# Nanobody variants against ribosomal protein uL30

The surface covered by this nanobody consists of two helices, a neighbouring β-strand and the loops beside them, with further contact toward the target's C-terminal end. The target is large ribosomal subunit protein uL30 from Chloroflexota.

Target sequence: MPGSLRVTQTKSTISQIARNRATVRALGLHRIGHTVEVPDNPATRGMVRQVRFLVSVEEVPETNGRTAPKETGRSAPEEKA

Starting nanobody: QVQLVETGGGLVQPGGSLRLSCTASGFSLSDYLMNWVRQAPGKGLEWLSGILGGTDIEYYADSVKGRFTISRDNAKNTLYLQMNSLQPDDTAVYFCAKMVARSISDPSSRWSLIWGQGTQVTVSS

The two are predicted to dock like this:
């Protein structure tokens, strides 16, 4: 089921409470018109839902069957059930 | 250099409790969505919980809501997962993970998770 969420900031955070401002920043959004991609999971959906009046969201389908880590710091075991 | 090191795993009886720790170096936990994920034998990664840096907002998968509690200590740059009411199905390697969101204007990369080597949790009946 995992894909990603493409999130665009559509409104200013200036008049928002600290929690909402921190959420927009943690999504990686720094200005109106800025678009980012984040993993699709309950945390990121919760973050987006919390600030839904400040952003627009596009669900991006899974590109290769999973959202497993693709970057540095470690290697995931490749195991089959 | 970014590193995450998970500790605190072990063998525990069903119904028991365990607290996992994850020490971060090379970045501040308070700037990111930090996550716990696990991989049971022969299965893919399962996202469990996240905590939003700078705010203490906590998120949980339905499978662990009410049983697991995520927290952090910014002074020690350490993330925690308190696990209660453990059952055999919770047996897995547990990883902490940093989410990296990416601007779509950067065509060379996509979002990613950075994680440590993990810590084994075994719940034996």
């Amino acid at each position: 089921m995992p894909g990603s969420l493409r999130v665009t900031q559509t409104k200013s955070t200036i008049s928002q409470i600290a929690r909402n401002r921190a959420t927009v920043r943690a999504l990686g959004l720094h200005r109106i018109g800025h678009t980012v991609e984040v993993p699709d999971n309950p945390a990121t959906r919760g973050m987006v839902r919390q600030v839904r009046f400040l952003v627009s969201v596009e669900e991006v389908p899974e590109t290769n069957g999973r959202t497993a880590p693709k970057e540095t710091g470690r290697s995931a075991p490749e195991e089959k059930a | 250099q970014v590193q995450l090191v998970e500790t605190g795993g072990g063998l525990v009886q069903p119904g028991g409790s365990l607290r996992l720790s994850c020490t971060a170096s090379g970045f501040s936990l308070s700037d990111y969505l930090m996550n716990w994920v696990r991989q049971a034998p022969g299965k893919g990664l399962e996202w469990l919980s996240g905590i939003l840096g700078g705010t203490d907002i906590e998120y949980y998968a339905d499978s662990v809501k009410g049983r697991f509690t995520i927290s952090r200590d910014n002074a020690k740059n350490t993330l925690y997962l308190q696990m209660n009411s453990l059952q055999p199905d919770d047996t897995a390697v547990y990883f902490c993970a940093k989410m990296v969101a990416r601007s779509i204007s950067d065509p060379s990369s996509r979002w990613s998770l950075i994680w440590g080597q993990g810590t084994q949790v075994t719940v034996s009946s």

All structures and outcomes described here are computed, and none is measured. Numbering is sequential along each chain and follows no antibody scheme. Target residues are labelled as such, and all others belong to the binder. Each round modifies the current lead, the best design up to that point, beginning with the starting nanobody.

## The helical face and the adjoining strand

Round 1 makes the substitution Y59S in CDR2, where the tyrosine lies against target A43, G46 and M47. The variant ranks far lower, and no reliable binding arrangement emerges. A glycine leaves the surface of a helix exposed, so a broad ring can probably cover target G46 in a way that serine cannot.

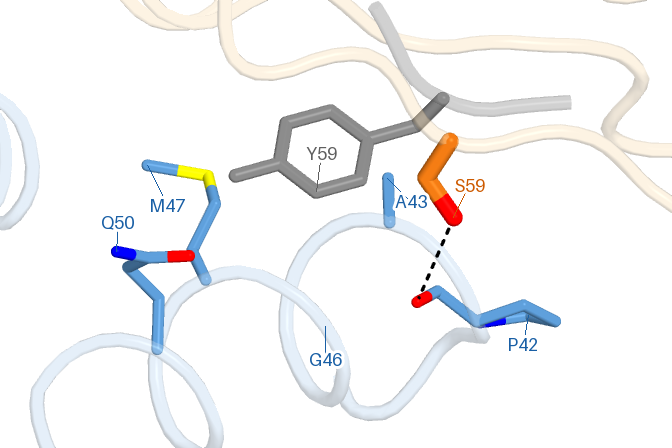
Y59S beside target A43, G46 and M47, with the old side chain in gray, the new one in orange and target residues in blue. Dashes in these pictures mark polar contacts in a single prediction; some don't hold up in repeat predictions, and the text doesn't count them.

Round 2 tests M99Y in CDR3, replacing a methionine that touches target V38, P39 and T44. It comes out behind in the prediction, with the binder's placement uncertain. Flexible methionine may follow this junction of strand, loop and helix more easily than a rigid ring.

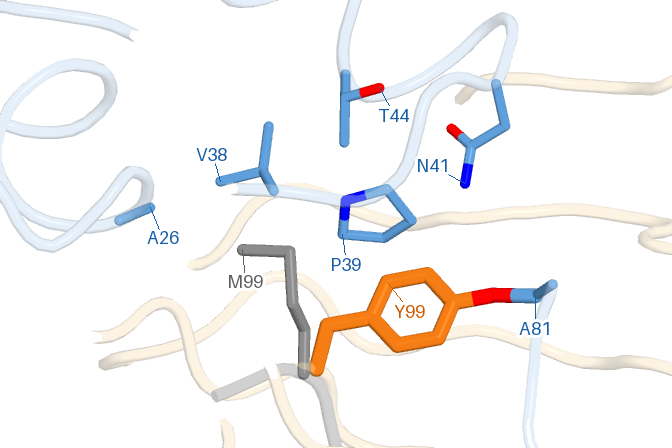
M99Y with target V38, P39, N41 and T44.

In round 3, L33I/L52T changes two leucines that meet at target M47. L33 in CDR1 also touches target A43, and L52 in CDR2 touches target T23. The pair ranks lower and yields no dependable complex. Both new side chains branch close to the backbone, and threonine adds polarity, so either could disturb the hydrophobic packing.

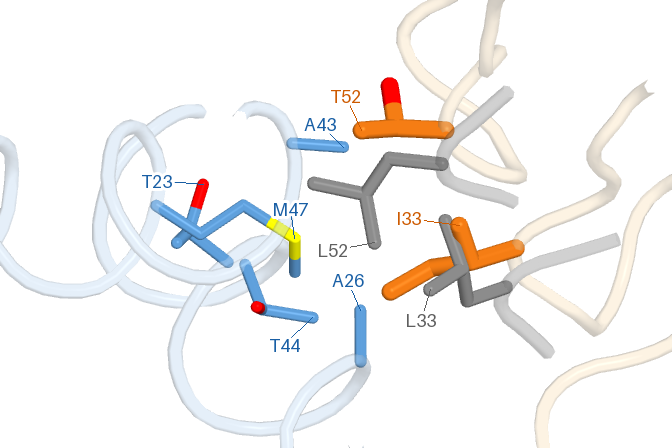
L33I/L52T with target T23, A26, A43 and M47.

Round 4 introduces M99E/A101V. M99 rests on target V38, P39 and T44, while A101, also in CDR3, only grazes target L27, E37 and V38. The modelled interface deteriorates sharply, leaving no trustworthy contacts. Burying a charge against valine and proline is a plausible cost, although A101V may contribute.

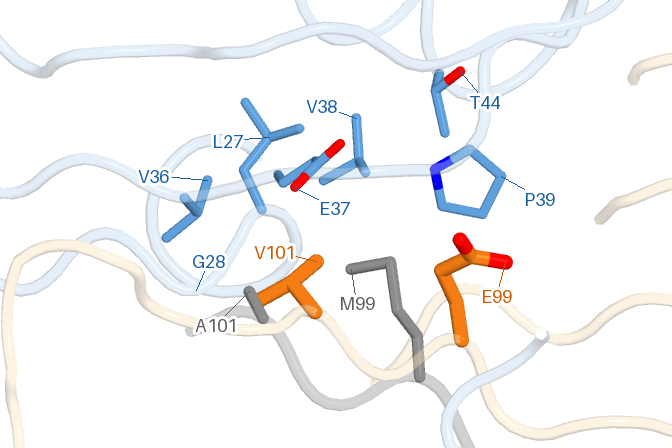
M99E/A101V with target L27, E37, V38, P39 and T44.

Round 5 tries L33F alone, at the leucine contacting target A43 and M47. The substitution is expected to hurt, and the nanobody has no well-defined position on the target. Since phenylalanine is also hydrophobic, the likely problem is its size or shape.

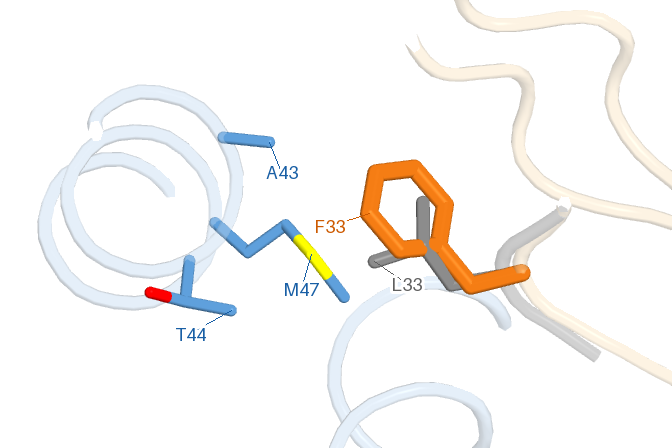
L33F with target A43, T44 and M47.

Round 6 combines Y59T/S103Y, altering the ring over target A43, G46 and M47 and a CDR3 serine that brushes target H34, T35 and V36. The variant falls far behind in the prediction and cannot be placed reliably. Given round 1, loss of the ring at 59 could be explanation enough, so the effect of S103Y remains unknown.

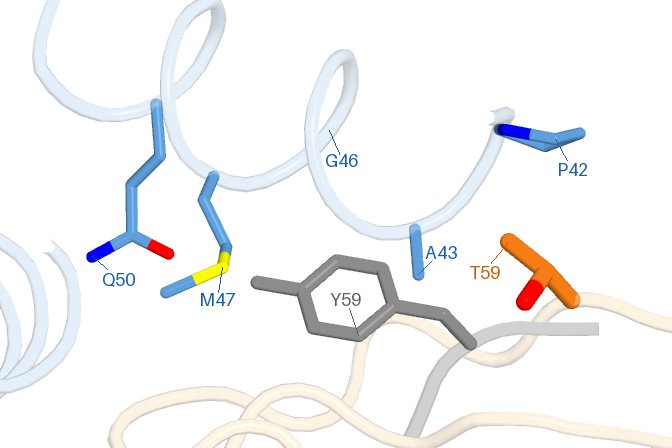
Y59T with target P42, A43, G46 and M47.

Round 7 applies Y59L/W111Y/I114S. Y59 covers the helix around target G46. In CDR3, W111 touches target P39 and T67, and I114 has no consistent partner. This design ranks far lower, with no credible bound structure. Leucine may be a poor substitute for a flat ring at 59, but the substitutions are not separated.

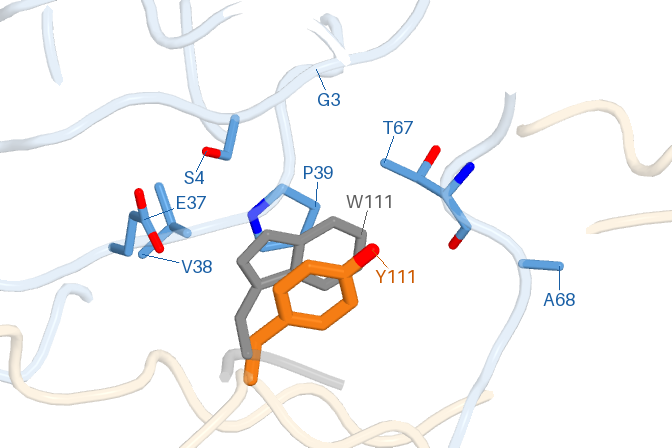
W111Y, with the variant laid onto the earlier design's pose, near target E37, V38, P39 and T67.

## CDR3 along the target strand

Round 8, still working from the starting nanobody, makes A101P at the alanine lightly touching target L27, E37 and V38. The modelled interface improves, and this variant becomes the current lead. P101 settles against target L27, G28 and V38, although M99 loses contact with target T44. The compact ring probably fills space that alanine leaves open, and it may also stiffen CDR3.

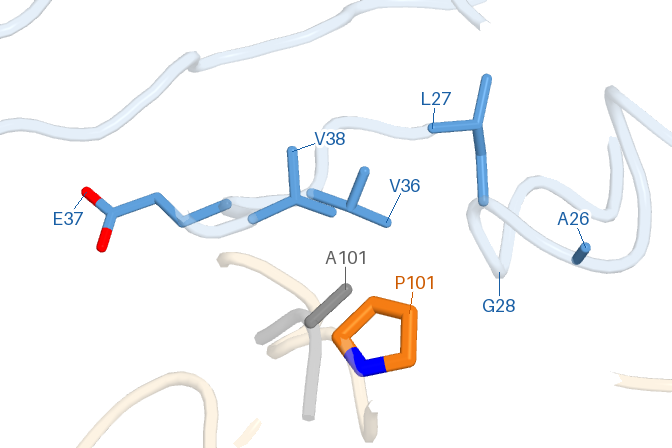
A101P with target L27, G28, E37 and V38.

Round 9 tests W111T, at a tryptophan that lies across target E37, V38 and P39 in the current lead. The ranking is essentially unchanged, and the substitution is not kept. T111 makes no lasting contact, the binder shifts, and framework W115 leaves target R74. Despite its size, the tryptophan at 111 appears to add little net benefit.

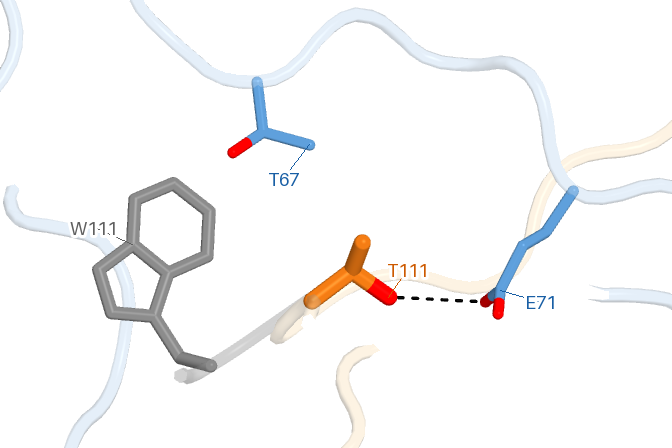
W111T, with the old binder laid onto the new pose, near target T67 and E71.

Round 10 introduces M99P/S112I in CDR3. M99 now contacts target V38 and P39, while S112 just reaches target T72. The pair is expected to hurt considerably, and the binding arrangement is unresolved. Proline removes both methionine's reach and a backbone hydrogen-bond donor, which could distort the base of the loop, though S112I may share the blame.

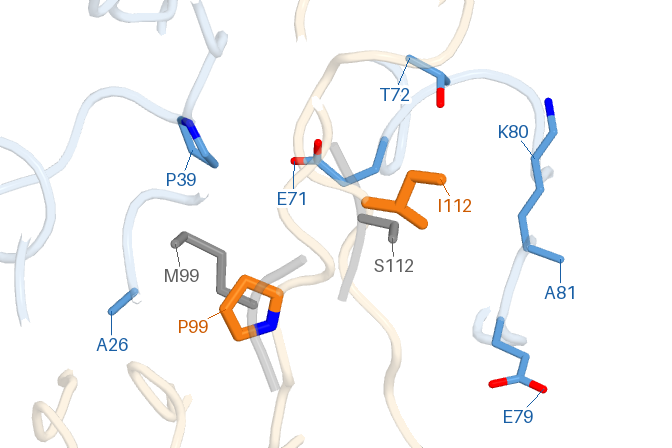
M99P/S112I with target A26, P39, E71 and T72.

In round 11, S103V/L113D replaces a serine now hydrogen-bonded to target H34 and a CDR3 leucine that skims target G73 and R74. The variant comes out about level and is not carried forward. In the shifted complex, V103 only grazes target H34, T35 and V36, and D113 brushes target P39 and S75. P101 and I104 gain packing against target V36, perhaps offsetting the lost hydrogen bond and W111's separation from target E37.

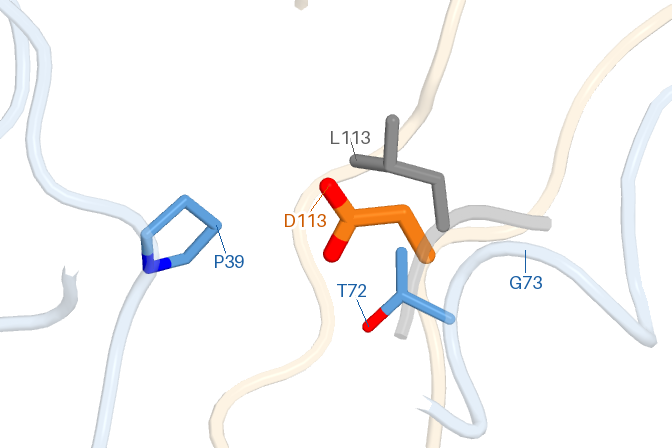
L113D with target P39, T72 and G73.

## CDR1 and CDR2 on the helices

Round 12 makes L52V/Y59W/S108I. L52 touches target T23, A26 and M47, Y59 covers target A43, G46 and M47, and S108 in CDR3 has no stable contact. The combination ranks higher and becomes the current lead. The binder repositions, with V52 against target M47, W59 over target P42, A43 and G46, and I108 still without a partner. Tryptophan plausibly preserves the aromatic cover on the helix, but no single substitution can be credited with the gain.

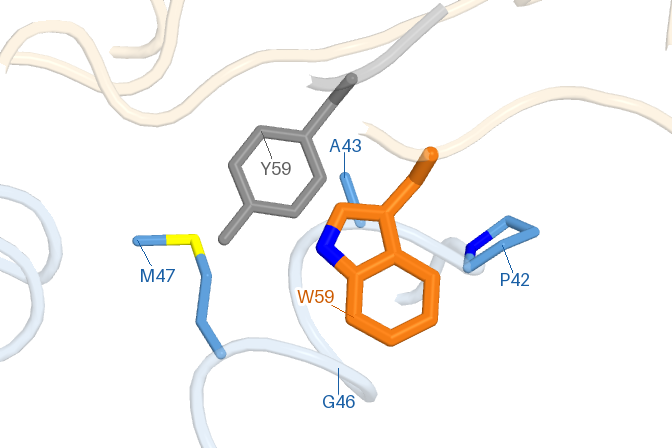
Y59W with target P42, A43, G46 and M47.

Round 13 tests L33T, again at the leucine on target A43 and M47. The modelled interface deteriorates severely, and no dependable placement remains. Threonine is shorter and more polar than leucine. Together with rounds 3 and 5, this suggests that the site needs both leucine's hydrophobicity and its shape.

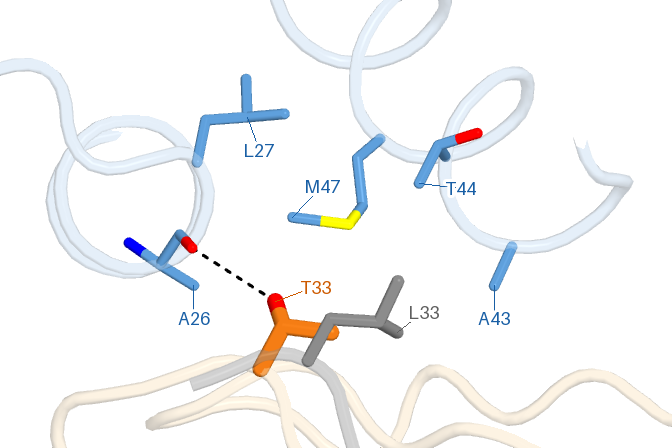
L33T with target A26, L27, A43 and M47.

Round 14 applies E58T/W59Y in CDR2. E58 has no regular target partner, and W59 lies on target P42, A43 and G46. The variant comes out ahead in the prediction, and both substitutions are carried forward. After a shift of the binder, Y59 covers the same residues and hydrogen-bonds to the backbone of target G46 and M47, while V52 gains target T23. The tyrosine hydroxyl is an attractive explanation, although T58, which has no steady contact, could act indirectly.

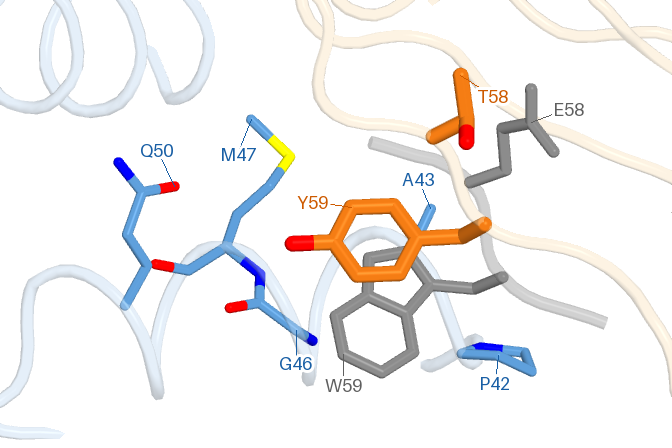
E58T/W59Y with target P42, A43, G46 and M47.

## The centre and rim of the interface

Round 15 combines Y59S/W111F, changing the tyrosine bonded to the target helix and the tryptophan on target E37, V38 and P39. It ranks far lower. S59 retains target P42 and A43 but loses the packing on target G46 and the backbone hydrogen bonds, while F111 touches target S4, V38 and P39. The binder moves, forming some new contacts but breaking the salt bridge from R102 to target E37. Rounds 1 and 9 point to Y59S as the likelier cause.

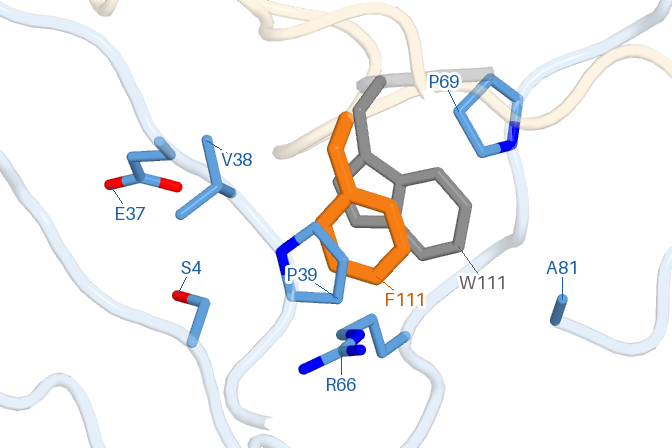
W111F with target S4, E37, V38 and P39.

Round 16 introduces D31W/V52T/P101W. D31 in CDR1 forms a salt bridge with target R25, V52 touches target T23 and M47, and P101 sits against target L27, G28 and V38. The set is expected to hurt greatly. W31 contacts target R25 without pairing its charge, and T52 keeps only target M47. W101 adds target V36 and a hydrogen bond to the backbone of target E37, but in the shifted complex framework W47 loses target A43, I57 loses target R19, and Y59 loses its bond to target G46. Gains along the strand may therefore come at the expense of the helices.

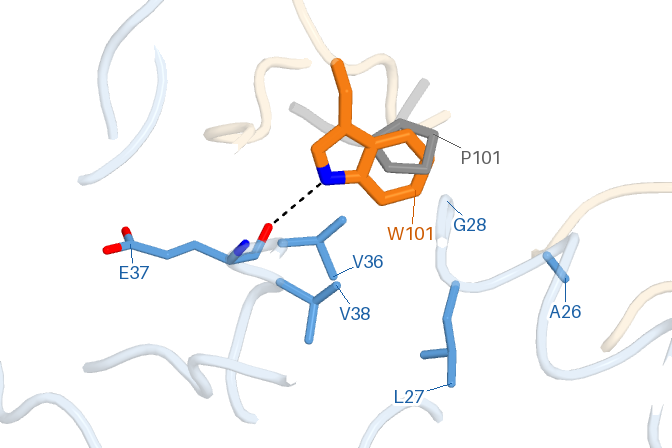
P101W with target L27, G28, V36, E37 and V38.

In round 17, G54I/I57T alters a CDR2 glycine that grazes target A22 and an isoleucine lying against target R19. The design finishes far behind in the prediction. I54 still scarcely reaches target A22, and T57 trades packing for a hydrogen bond to target R19. V52 loses target T23, and Y59 its bond to target G46. The loop may depend on glycine's backbone freedom, on nonpolar contact with the arginine's long side chain, or on both.

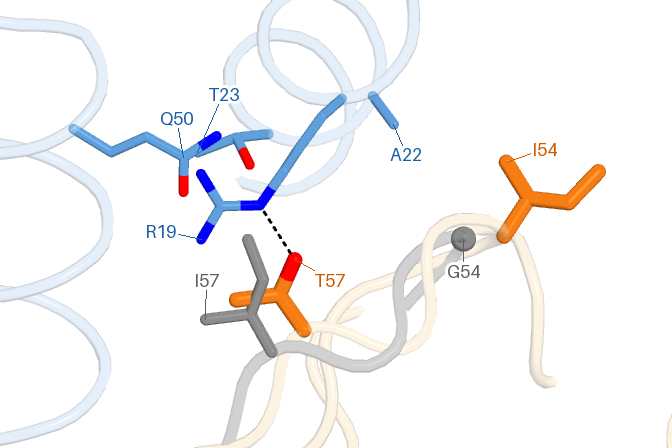
G54I/I57T with target R19, A22, T23 and Q50.

Round 18 tests Y59W/P101T, at the tyrosine bonded to target G46 and M47 and the proline on target L27, G28 and V38. The modelled interface deteriorates markedly. W59 keeps the packing without the hydrogen bonds, T101 touches only target V36, and the displaced binder loses the backbone bond between I104 and target T35. Since an earlier lead accommodates W59, losing the proline probably matters, but both substitutions may contribute.

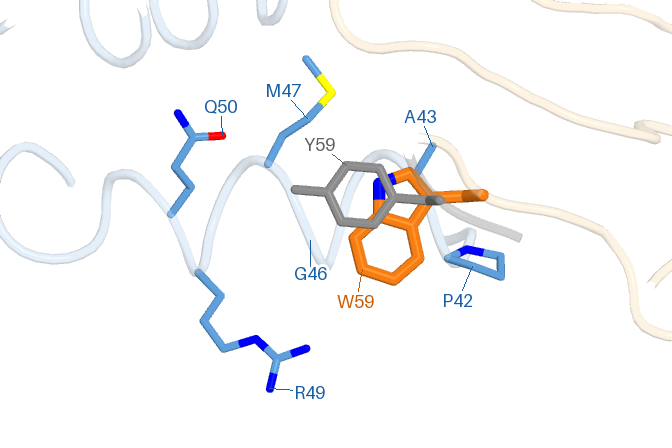
Y59W with target P42, A43, G46, M47 and Q50.

Round 19 makes G53A/S112G. G53 in CDR2 lightly touches target A22, and S112 now rests on target E71. The variant ranks far lower. A53 only brushes target A22 and A26, and G112 has no persistent contact. As the binder shifts, V52 again loses target T23 and Y59 its bond to target G46. The resemblance to round 17 suggests a disturbed CDR2 turn, though a looser CDR3 is also possible.

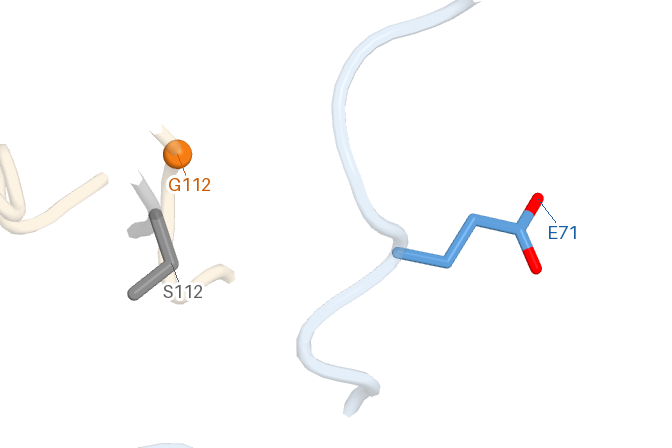
S112G with target E71.

## The interface as a whole

The best design overall is that of round 14, which ranks far higher than the starting nanobody. It differs from the start by L52V/E58T/A101P/S108I and has a confidently predicted interface.

Final sequence: QVQLVETGGGLVQPGGSLRLSCTASGFSLSDYLMNWVRQAPGKGLEWLSGIVGGTDITYYADSVKGRFTISRDNAKNTLYLQMNSLQPDDTAVYFCAKMVPRSISDPISRWSLIWGQGTQVTVSS

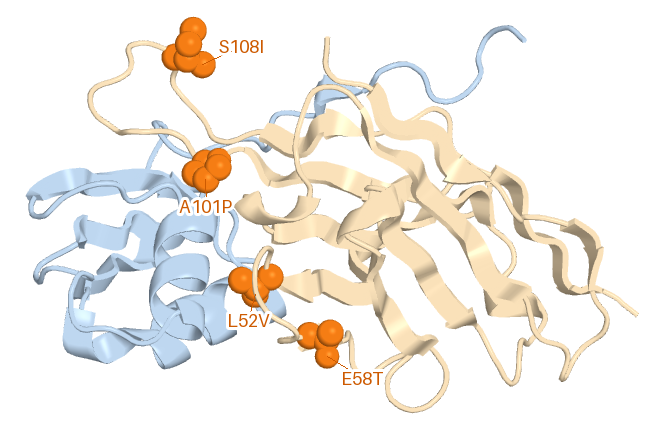
The whole final complex, with the target in pale blue, the binder in pale orange and side chains that differ from the start as orange spheres.

On the helical face, the predictions favor an aromatic ring at binder position 59, particularly tyrosine, which can cover target G46 and bond to the helix backbone. They favor leucine at 33 against target A43 and M47. The best design surrounds these with nonpolar support from W47, V52 and I57, keeps the glycines at 53 and 54, and pairs D31 with target R25, although none of these is tested alone.

Along the strand, the predictions favor flexible methionine at 99 and compact proline at 101, the only substitution expected to help on the evidence of a single change. R102 and I104 pair their backbones with target E37 and T35. Positions 103, 111 and 113 appear more tolerant.

The predictions argue against a small polar residue at 59, an aromatic or polar one at 33, and an aromatic ring at 99. Combined substitutions also caution against charge or proline at 99 and against enlarging the CDR2 glycines. Extra contacts at the rim are not expected to compensate for a poorer fit on the helices.